The target is a DUF3263 domain-containing protein from Nocardiaceae, possibly just one domain of it. The site is a largely helical surface that mixes aromatic and charged side chains.

Target sequence: MQRHTEDQIVLEFARKWEPYGGADASEILVCFGLSVDQYRARLQSALTRQSALDLDPTLYRRLLRYATTR

Starting antibody Fv: VH: QVQLVESGGGVVQPGRSLRLSCAASGFTFSSYFMHWVRQAPGKGLEWVAVISASGGNTYSVDSVKGRFTISRDNSKNTLFLQMNSLRAEDTAVYYCAKEHHRFIPHGGMDVWGQGTTVTVSS VL: QSVLTQPPSVSAAPGQKVTISCSGSSSNIERQYVSWYQQLPGTAPKLLIYDNNKRPSGIPDRFSGSKSGTSTTLGITGLQTGDEADYYCGTFDTSLKGDVFGGGTKLTVL

This is the structural model for those sequences.
Amino acid sequence: MQRHTEDQIVLEFARKWEPYGGADASEILVCFGLSVDQYRARLQSALTRQSALDLDPTLYRRLLRYATTR
Amino acid sequence: QVQLVESGGGVVQPGRSLRLSCAASGFTFSSYFMHWVRQAPGKGLEWVAVISASGGNTYSVDSVKGRFTISRDNSKNTLFLQMNSLRAEDTAVYYCAKEHHRFIPHGGMDVWGQGTTVTVSS
Amino acid sequence: QSVLTQPPSVSAAPGQKVTISCSGSSSNIERQYVSWYQQLPGTAPKLLIYDNNKRPSGIPDRFSGSKSGTSTTLGITGLQTGDEADYYCGTFDTSLKGDVFGGGTKLTVL
Repeated sequence: MQRHTEDQIVLEFARKWEPYGGADASEILVCFGLSVDQYRARLQSALTRQSALDLDPTLYRRLLRYATTR
Repeated sequence: QVQLVESGGGVVQPGRSLRLSCAASGFTFSSYFMHWVRQAPGKGLEWVAVISASGGNTYSVDSVKGRFTISRDNSKNTLFLQMNSLRAEDTAVYYCAKEHHRFIPHGGMDVWGQGTTVTVSS
Repeated sequence: QSVLTQPPSVSAAPGQKVTISCSGSSSNIERQYVSWYQQLPGTAPKLLIYDNNKRPSGIPDRFSGSKSGTSTTLGITGLQTGDEADYYCGTFDTSLKGDVFGGGTKLTVL
């Protein structure tokens, strides 16, 4: 229950910031209390638990690329 | 009670400046994207600008870029719109509006102020 | 020339149902969440629908939203005279990197 809610929050955050090129460090810190690297790891974990059917495939690929690429 | 109150509107000549303020109360102001939306007399809604929760990211409609600046002071729960080089087509009621969801945009604007009127006339 | 197209007006009798359409494109409605707003005469807009089909607290279930492709629809059942207002669809547009509204639809309850 709580893990799905946390995953939803991270995924919605990433999705909504994607048109802006992703959130910067200050927005990530304010929202999650995380560094960019910690956020990317959290996002990657959430994407791994979500199937492609839960997200638009194009968006899924962009978010995964962001989460796994420096 | 969540509330937004705009102020700073008035009648000004073209080319002049005005600064609008929006006082927020009843919610954690620093957690939300905030918007300015305007409505010319007898016309529909036009989105003007948005600012992120931290204040570090801003976006605006092309017609106001370079002339209008959205900003916020999270310590005072206040949103601002600095309007420079005003034109007749900027005449409108200006609303501030709160983003629905914490820390993210594009969830809709769930709380609106009652607006402040800006008239740009020779 | 609104990015989102709404009919300028619709009308129906008290107690009836009405739908208000809003047409956009792949850069907005198709891939973004849609909101609907009610503006009663002389008042600020009020959020009716967010995330395509969800109602904020206090909005009765006779208001509904749906989305298909590049179009979205607001449905209102059990029309009341107090529902006479302007209705706007709104969403984000990725090409403009900004929010866009429809031109508005005036609902008259006859």

All structures and binding outcomes here come from computational prediction, not from measurement. Numbering is sequential along each chain. Binder residues are marked VH or VL, and unmarked residues belong to the target. Each candidate is built on the best design so far, the template, and compared with it. The first template, the starting Fv, has no reliable placement on the target.

## Candidate 1: VH S54G

With VH S54G in CDR-H2, predicted affinity decreases. Glycine removes a hydroxyl and generally loosens a backbone, but neither design docks convincingly, so no contact explains the loss.

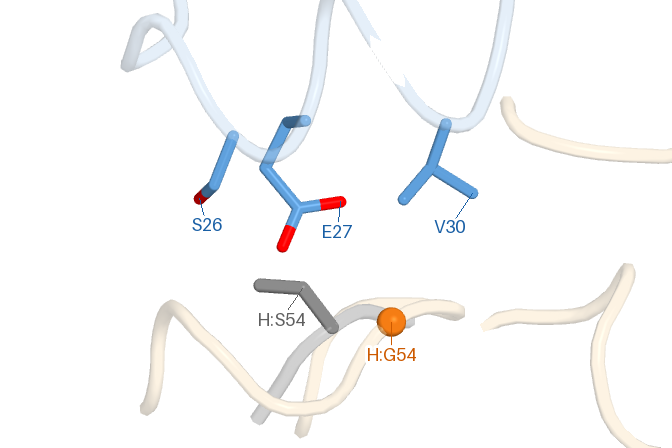
VH S54G near Ser26, Glu27 and Val30, with the old side chain gray, the new residue orange and the target's residues blue. The close-ups each come from a single predicted structure, whose polar contacts are dashed; only those that persist from model to model count as bonds in the text.

## Candidate 2: VH P105I

The CDR-H3 swap VH P105I comes out behind in the prediction. A branched side chain replaces proline's rigid ring, and the pose remains too uncertain to interpret.

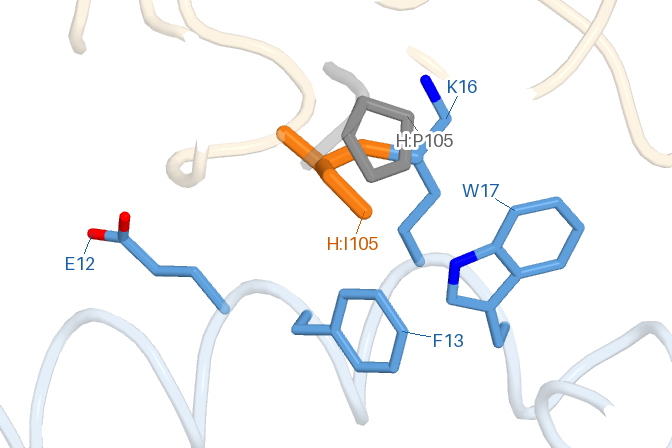
VH P105I near Glu12, Phe13, Lys16 and Trp17, with the old binder laid onto the new pose.

## Candidate 3: VH Y59R

VH Y59R, in CDR-H2, is predicted to impair binding. It trades an aromatic ring for a flexible positive charge, again without a trustworthy interface to inspect.

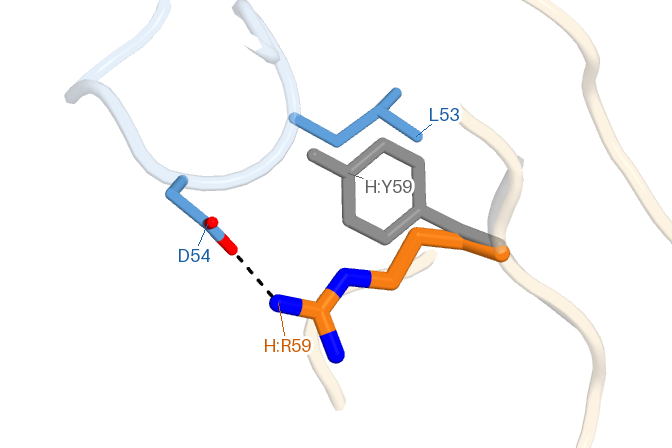
VH Y59R near Leu53 and Asp54, with the old binder superposed on the new pose.

## Candidate 4: VH S52R and VL Y33F

Pairing VH S52R in CDR-H2 with VL Y33F in CDR-L1 is inferior by the score. One swap adds bulk and charge, and the other removes a hydroxyl. The docking is still unresolved, and their effects cannot be separated.

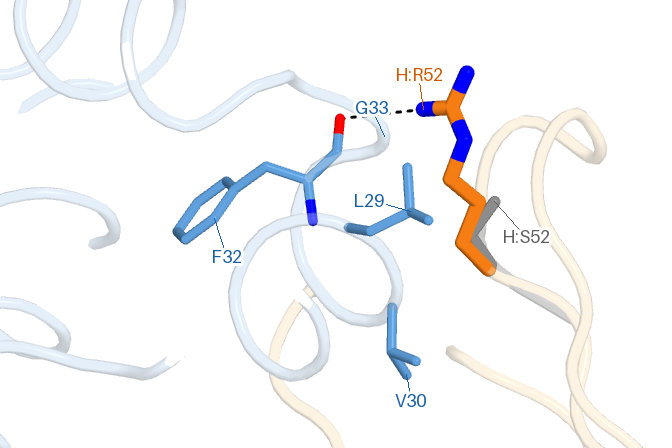
VH S52R near Leu29, Val30, Phe32 and Gly33, with the old binder laid onto the new pose.

## Candidate 5: VH F33L

With VH F33L in CDR-H1, predicted affinity increases sharply. The Fv now takes a well-defined pose, with VH Leu33 against Trp17. Leucine keeps the position hydrophobic and plausibly fits beside the indole where the larger phenylalanine does not, though there is no reliable earlier pose to compare. This candidate becomes the template.

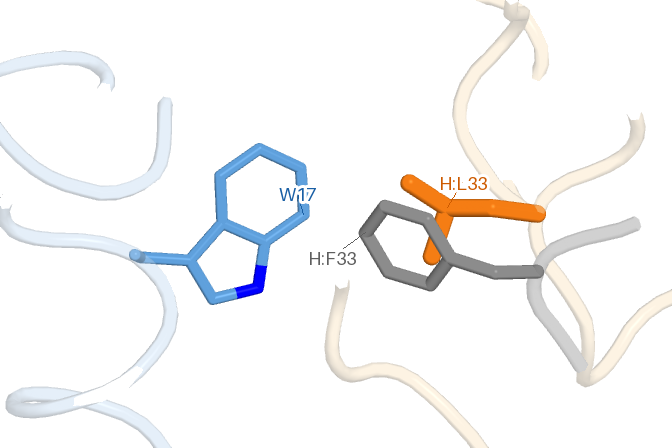
VH F33L beside Trp17.

## Candidate 6: VH P105Y and VL Y33D

Together, VH P105Y and VL Y33D come out far behind in the prediction. In the template, VH Pro105 nestles among Lys16, Trp17 and Tyr20, while VL Tyr33 lies against Arg15 and Lys16. After the swaps, the Fv can no longer be placed with confidence. Tyrosine may crowd the proline's niche, or aspartate may lose the ring's packing despite its complementary charge.

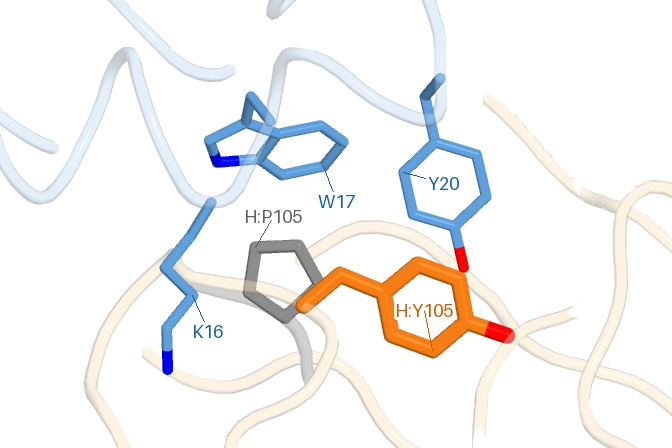
VH P105Y near Lys16, Trp17 and Tyr20, with the variant laid onto the template's pose.

## Candidate 7: VH S54Q and VH N57Q

The candidate carrying VH S54Q and VH N57Q, both in CDR-H2, is predicted to bind more tightly. VH Gln54 gives up serine's side-chain hydrogen bonds to Ser26 and Glu27, but rests against both and Val30, and keeps the backbone bond to Glu27.

VH Asn57 touches and hydrogen-bonds Asp24 alone. The longer VH Gln57 reaches Trp17, Ala23 and Asp24 and bonds to the backbone of Gly22 and Asp24. That reach may outweigh a lost contact between VL Gln32 and Pro19, although neither swap is tested alone. Both pass into the new template.

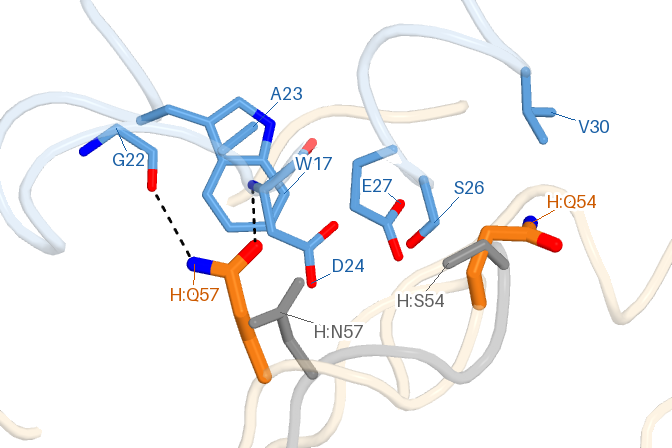
VH S54Q and VH N57Q with Trp17, Gly22, Ala23, Asp24, Ser26, Glu27 and Val30.

## Candidate 8: VH Q54L and VH Y59W

Combining VH Q54L with VH Y59W is predicted to impair binding severely. VH Leu54 keeps glutamine's contacts, and VH Trp59 adds Trp17 to tyrosine's contact with Tyr20, so the contacts do not explain the drop. A nonpolar group beside Glu27, or the bulk of the new indole, could be responsible.

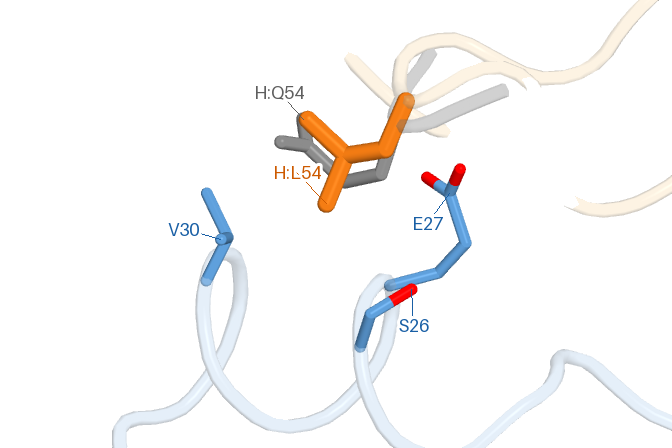
VH Q54L beside Ser26, Glu27 and Val30.

## Candidate 9: VH Q54T

VH Q54T leaves predicted affinity essentially unchanged. Threonine retains glutamine's contacts and adds hydrogen bonds to Ser26 and Glu27, while VH Ser52 now touches Trp17. The new bonds may only repay the cost of taking these polar groups out of water. The template keeps glutamine.

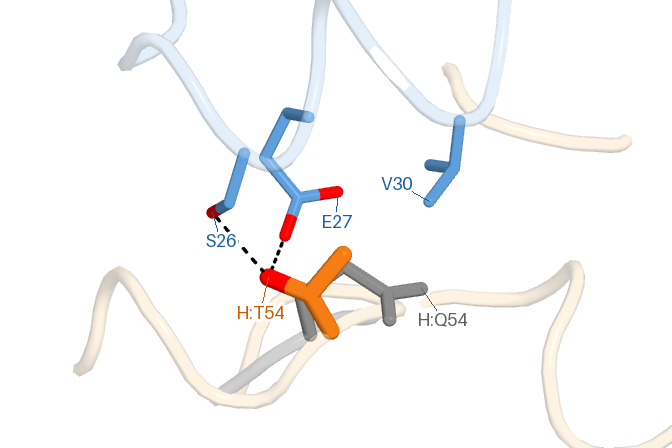
VH Q54T beside Ser26, Glu27 and Val30.

## Candidate 10: VH A53S and VL Y33F

VH A53S in CDR-H2, together with VL Y33F, comes out about level in the prediction. VH Ser53 adds a side-chain hydrogen bond to Glu27 alongside the backbone one. VL Phe33 loses tyrosine's bond to Arg15 but lies against Arg15 and Lys16. Either both changes matter little or they cancel, and neither is kept.

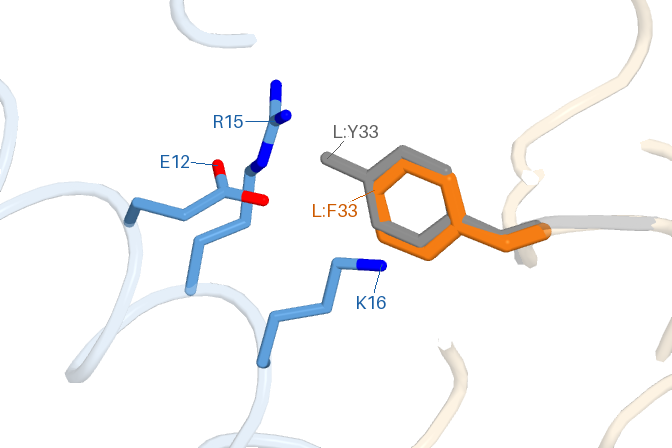
VL Y33F with Glu12, Arg15 and Lys16.

## Candidate 11: VH Q54S and VH Q57I

With VH Q54S and VH Q57I, predicted affinity decreases steeply. VH Ser54 regains a hydrogen bond to Glu27, but its packing shrinks to Ser26. VH Ile57 still touches Trp17 and Asp24, yet loses Ala23 and the bonds to the target's backbone, which its side chain cannot make. Since an earlier template docks well with VH Ser54, isoleucine is the likelier cause, though it is not isolated.

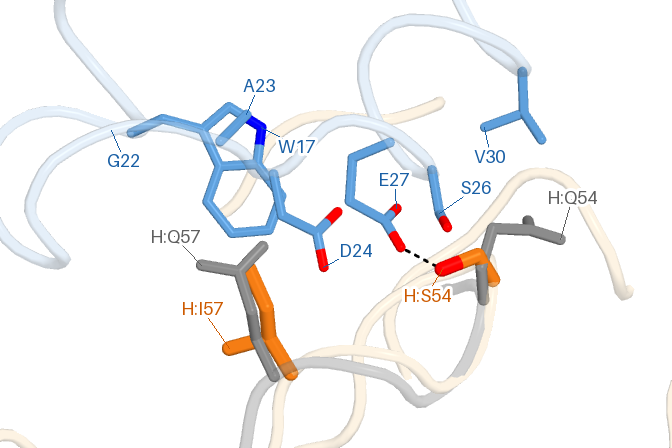
VH Q57I and VH Q54S with Trp17, Gly22, Ala23, Asp24, Ser26, Glu27 and Val30.

## Candidate 12: VH S52R

On its own, VH S52R is inferior to the template by the score. Serine hydrogen-bonds to Glu27, whereas arginine forms a salt bridge with it, touches Trp17 and bonds to the backbone of Gly22. However, VH Ala53 and VH Gln54 lose their backbone bonds to Glu27, and VH Gln54 leaves Ser26. The long side chain seems to disrupt more of the loop's grip than it replaces.

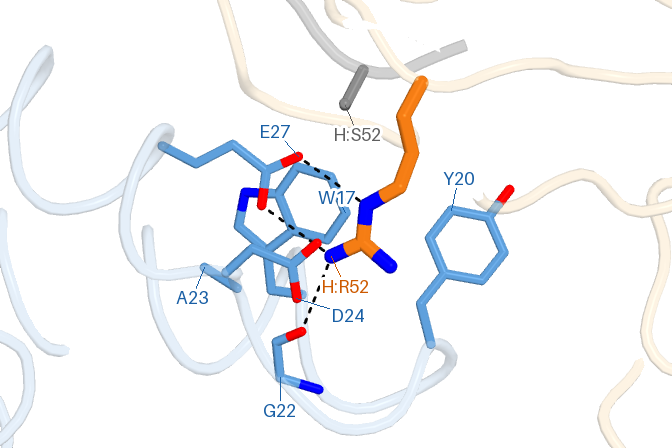
VH S52R with Trp17, Tyr20, Gly22, Ala23, Asp24 and Glu27.

## Candidate 13: VH A53V

VH A53V makes no appreciable difference to predicted binding. Valine, like alanine, bonds to Glu27 through its backbone, and its extra carbons find no partner on the target. The template keeps alanine.

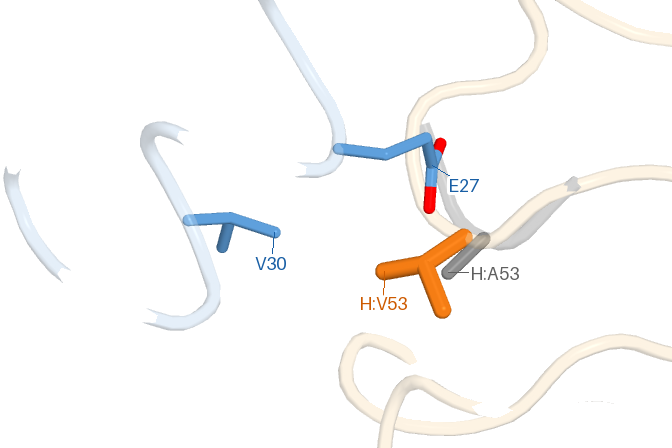
VH A53V near Glu27 and Val30.

## Candidate 14: VH P105L

The VH P105L candidate is predicted to bind much more weakly. Leucine keeps proline's neighbours, Lys16, Trp17 and Tyr20, and gains a backbone bond to Lys16, while VH Ser52 picks up Trp17. But VH His106 loses its contact with Tyr20 and its bond to the backbone of Lys16, and the salt bridge from VL Asp51 to Lys16 breaks. Proline probably holds CDR-H3 in a shape that supports these surrounding interactions.

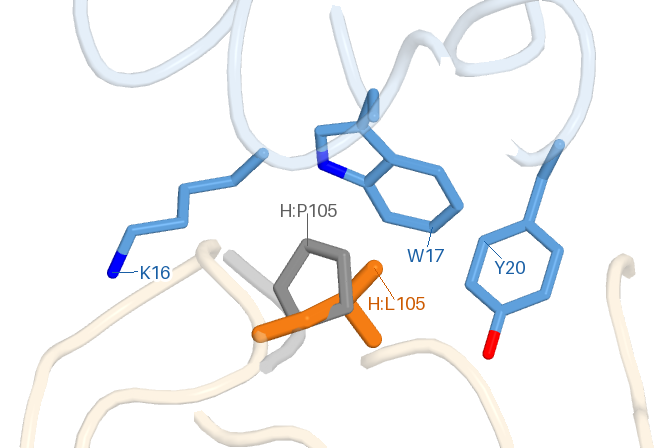
VH P105L among Lys16, Trp17 and Tyr20.

## Candidate 15: VH Q54I and VL D51W

VH Q54I with the CDR-L2 swap VL D51W is far inferior by the score. VH Ile54 preserves glutamine's contacts. VL Trp51 removes a negative charge near Glu12, but merely leans on Lys16 where aspartate forms a salt bridge. VH His106 also loses its backbone bond to Lys16, and VL Arg31 approaches the like-charged Arg62.

New contacts from VH Ser52 to Trp17 and from the VH Gly55 backbone to Glu27 do not compensate. Disruption around Lys16 is a plausible cause, though either swap could contribute.

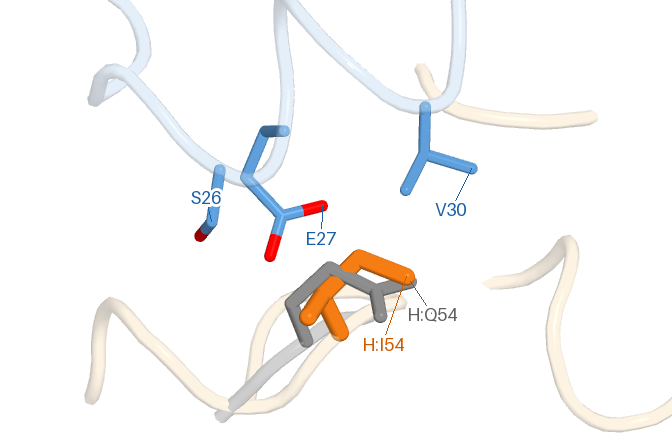
VH Q54I beside Ser26, Glu27 and Val30.

## The resulting design

The best design is candidate 7, which carries VH F33L, VH S54Q and VH N57Q. It has a confidently modelled interface and comes out far ahead of the start in the prediction.

Final sequence: VH: QVQLVESGGGVVQPGRSLRLSCAASGFTFSSYLMHWVRQAPGKGLEWVAVISAQGGQTYSVDSVKGRFTISRDNSKNTLFLQMNSLRAEDTAVYYCAKEHHRFIPHGGMDVWGQGTTVTVSS VL: QSVLTQPPSVSAAPGQKVTISCSGSSSNIERQYVSWYQQLPGTAPKLLIYDNNKRPSGIPDRFSGSKSGTSTTLGITGLQTGDEADYYCGTFDTSLKGDVFGGGTKLTVL

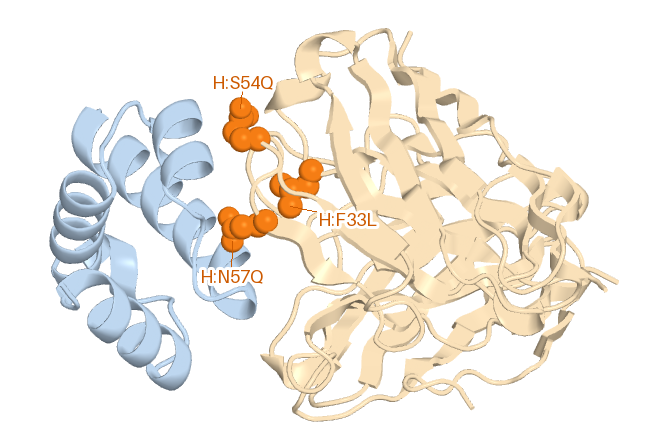
The final complex, with the target pale blue, the binder pale orange and the side chains changed by VH F33L, VH S54Q and VH N57Q as orange spheres.

## What this target wants from a binder

The predictions favor compact hydrophobic side chains at the centre: VH Leu33 against Trp17, the clearest single gain, and VH Pro105 among Lys16, Trp17 and Tyr20. Around them, VH Tyr59, VH His106 and VL Phe92 cover Tyr20, VH Ile104 meets Phe13, and VH Phe103 lies on Val30 and Cys31.

Elsewhere they favor polar partners. A small VH Ser52 appears to let the CDR-H2 backbone hold Glu27, and VH Gln57 has the length and amide to bond with the backbone of Gly22 and Asp24. VL Asp51 pairs with Lys16, VL Arg31 pairs with Asp56, and an aromatic ring at VL position 33 sits by Arg15 and Lys16. There is some freedom at VH position 53, which accepts valine, and VH position 54, which accepts threonine.

The predictions argue against replacing VH Pro105 or putting arginine at VH position 52. On the less direct evidence of paired swaps, they also disfavor hydrophobic replacements for VH Gln54, VH Gln57 or VL Asp51, and tryptophan at VH position 59. Preserving the network around Lys16 and Glu27 appears to count for more than adding a local contact.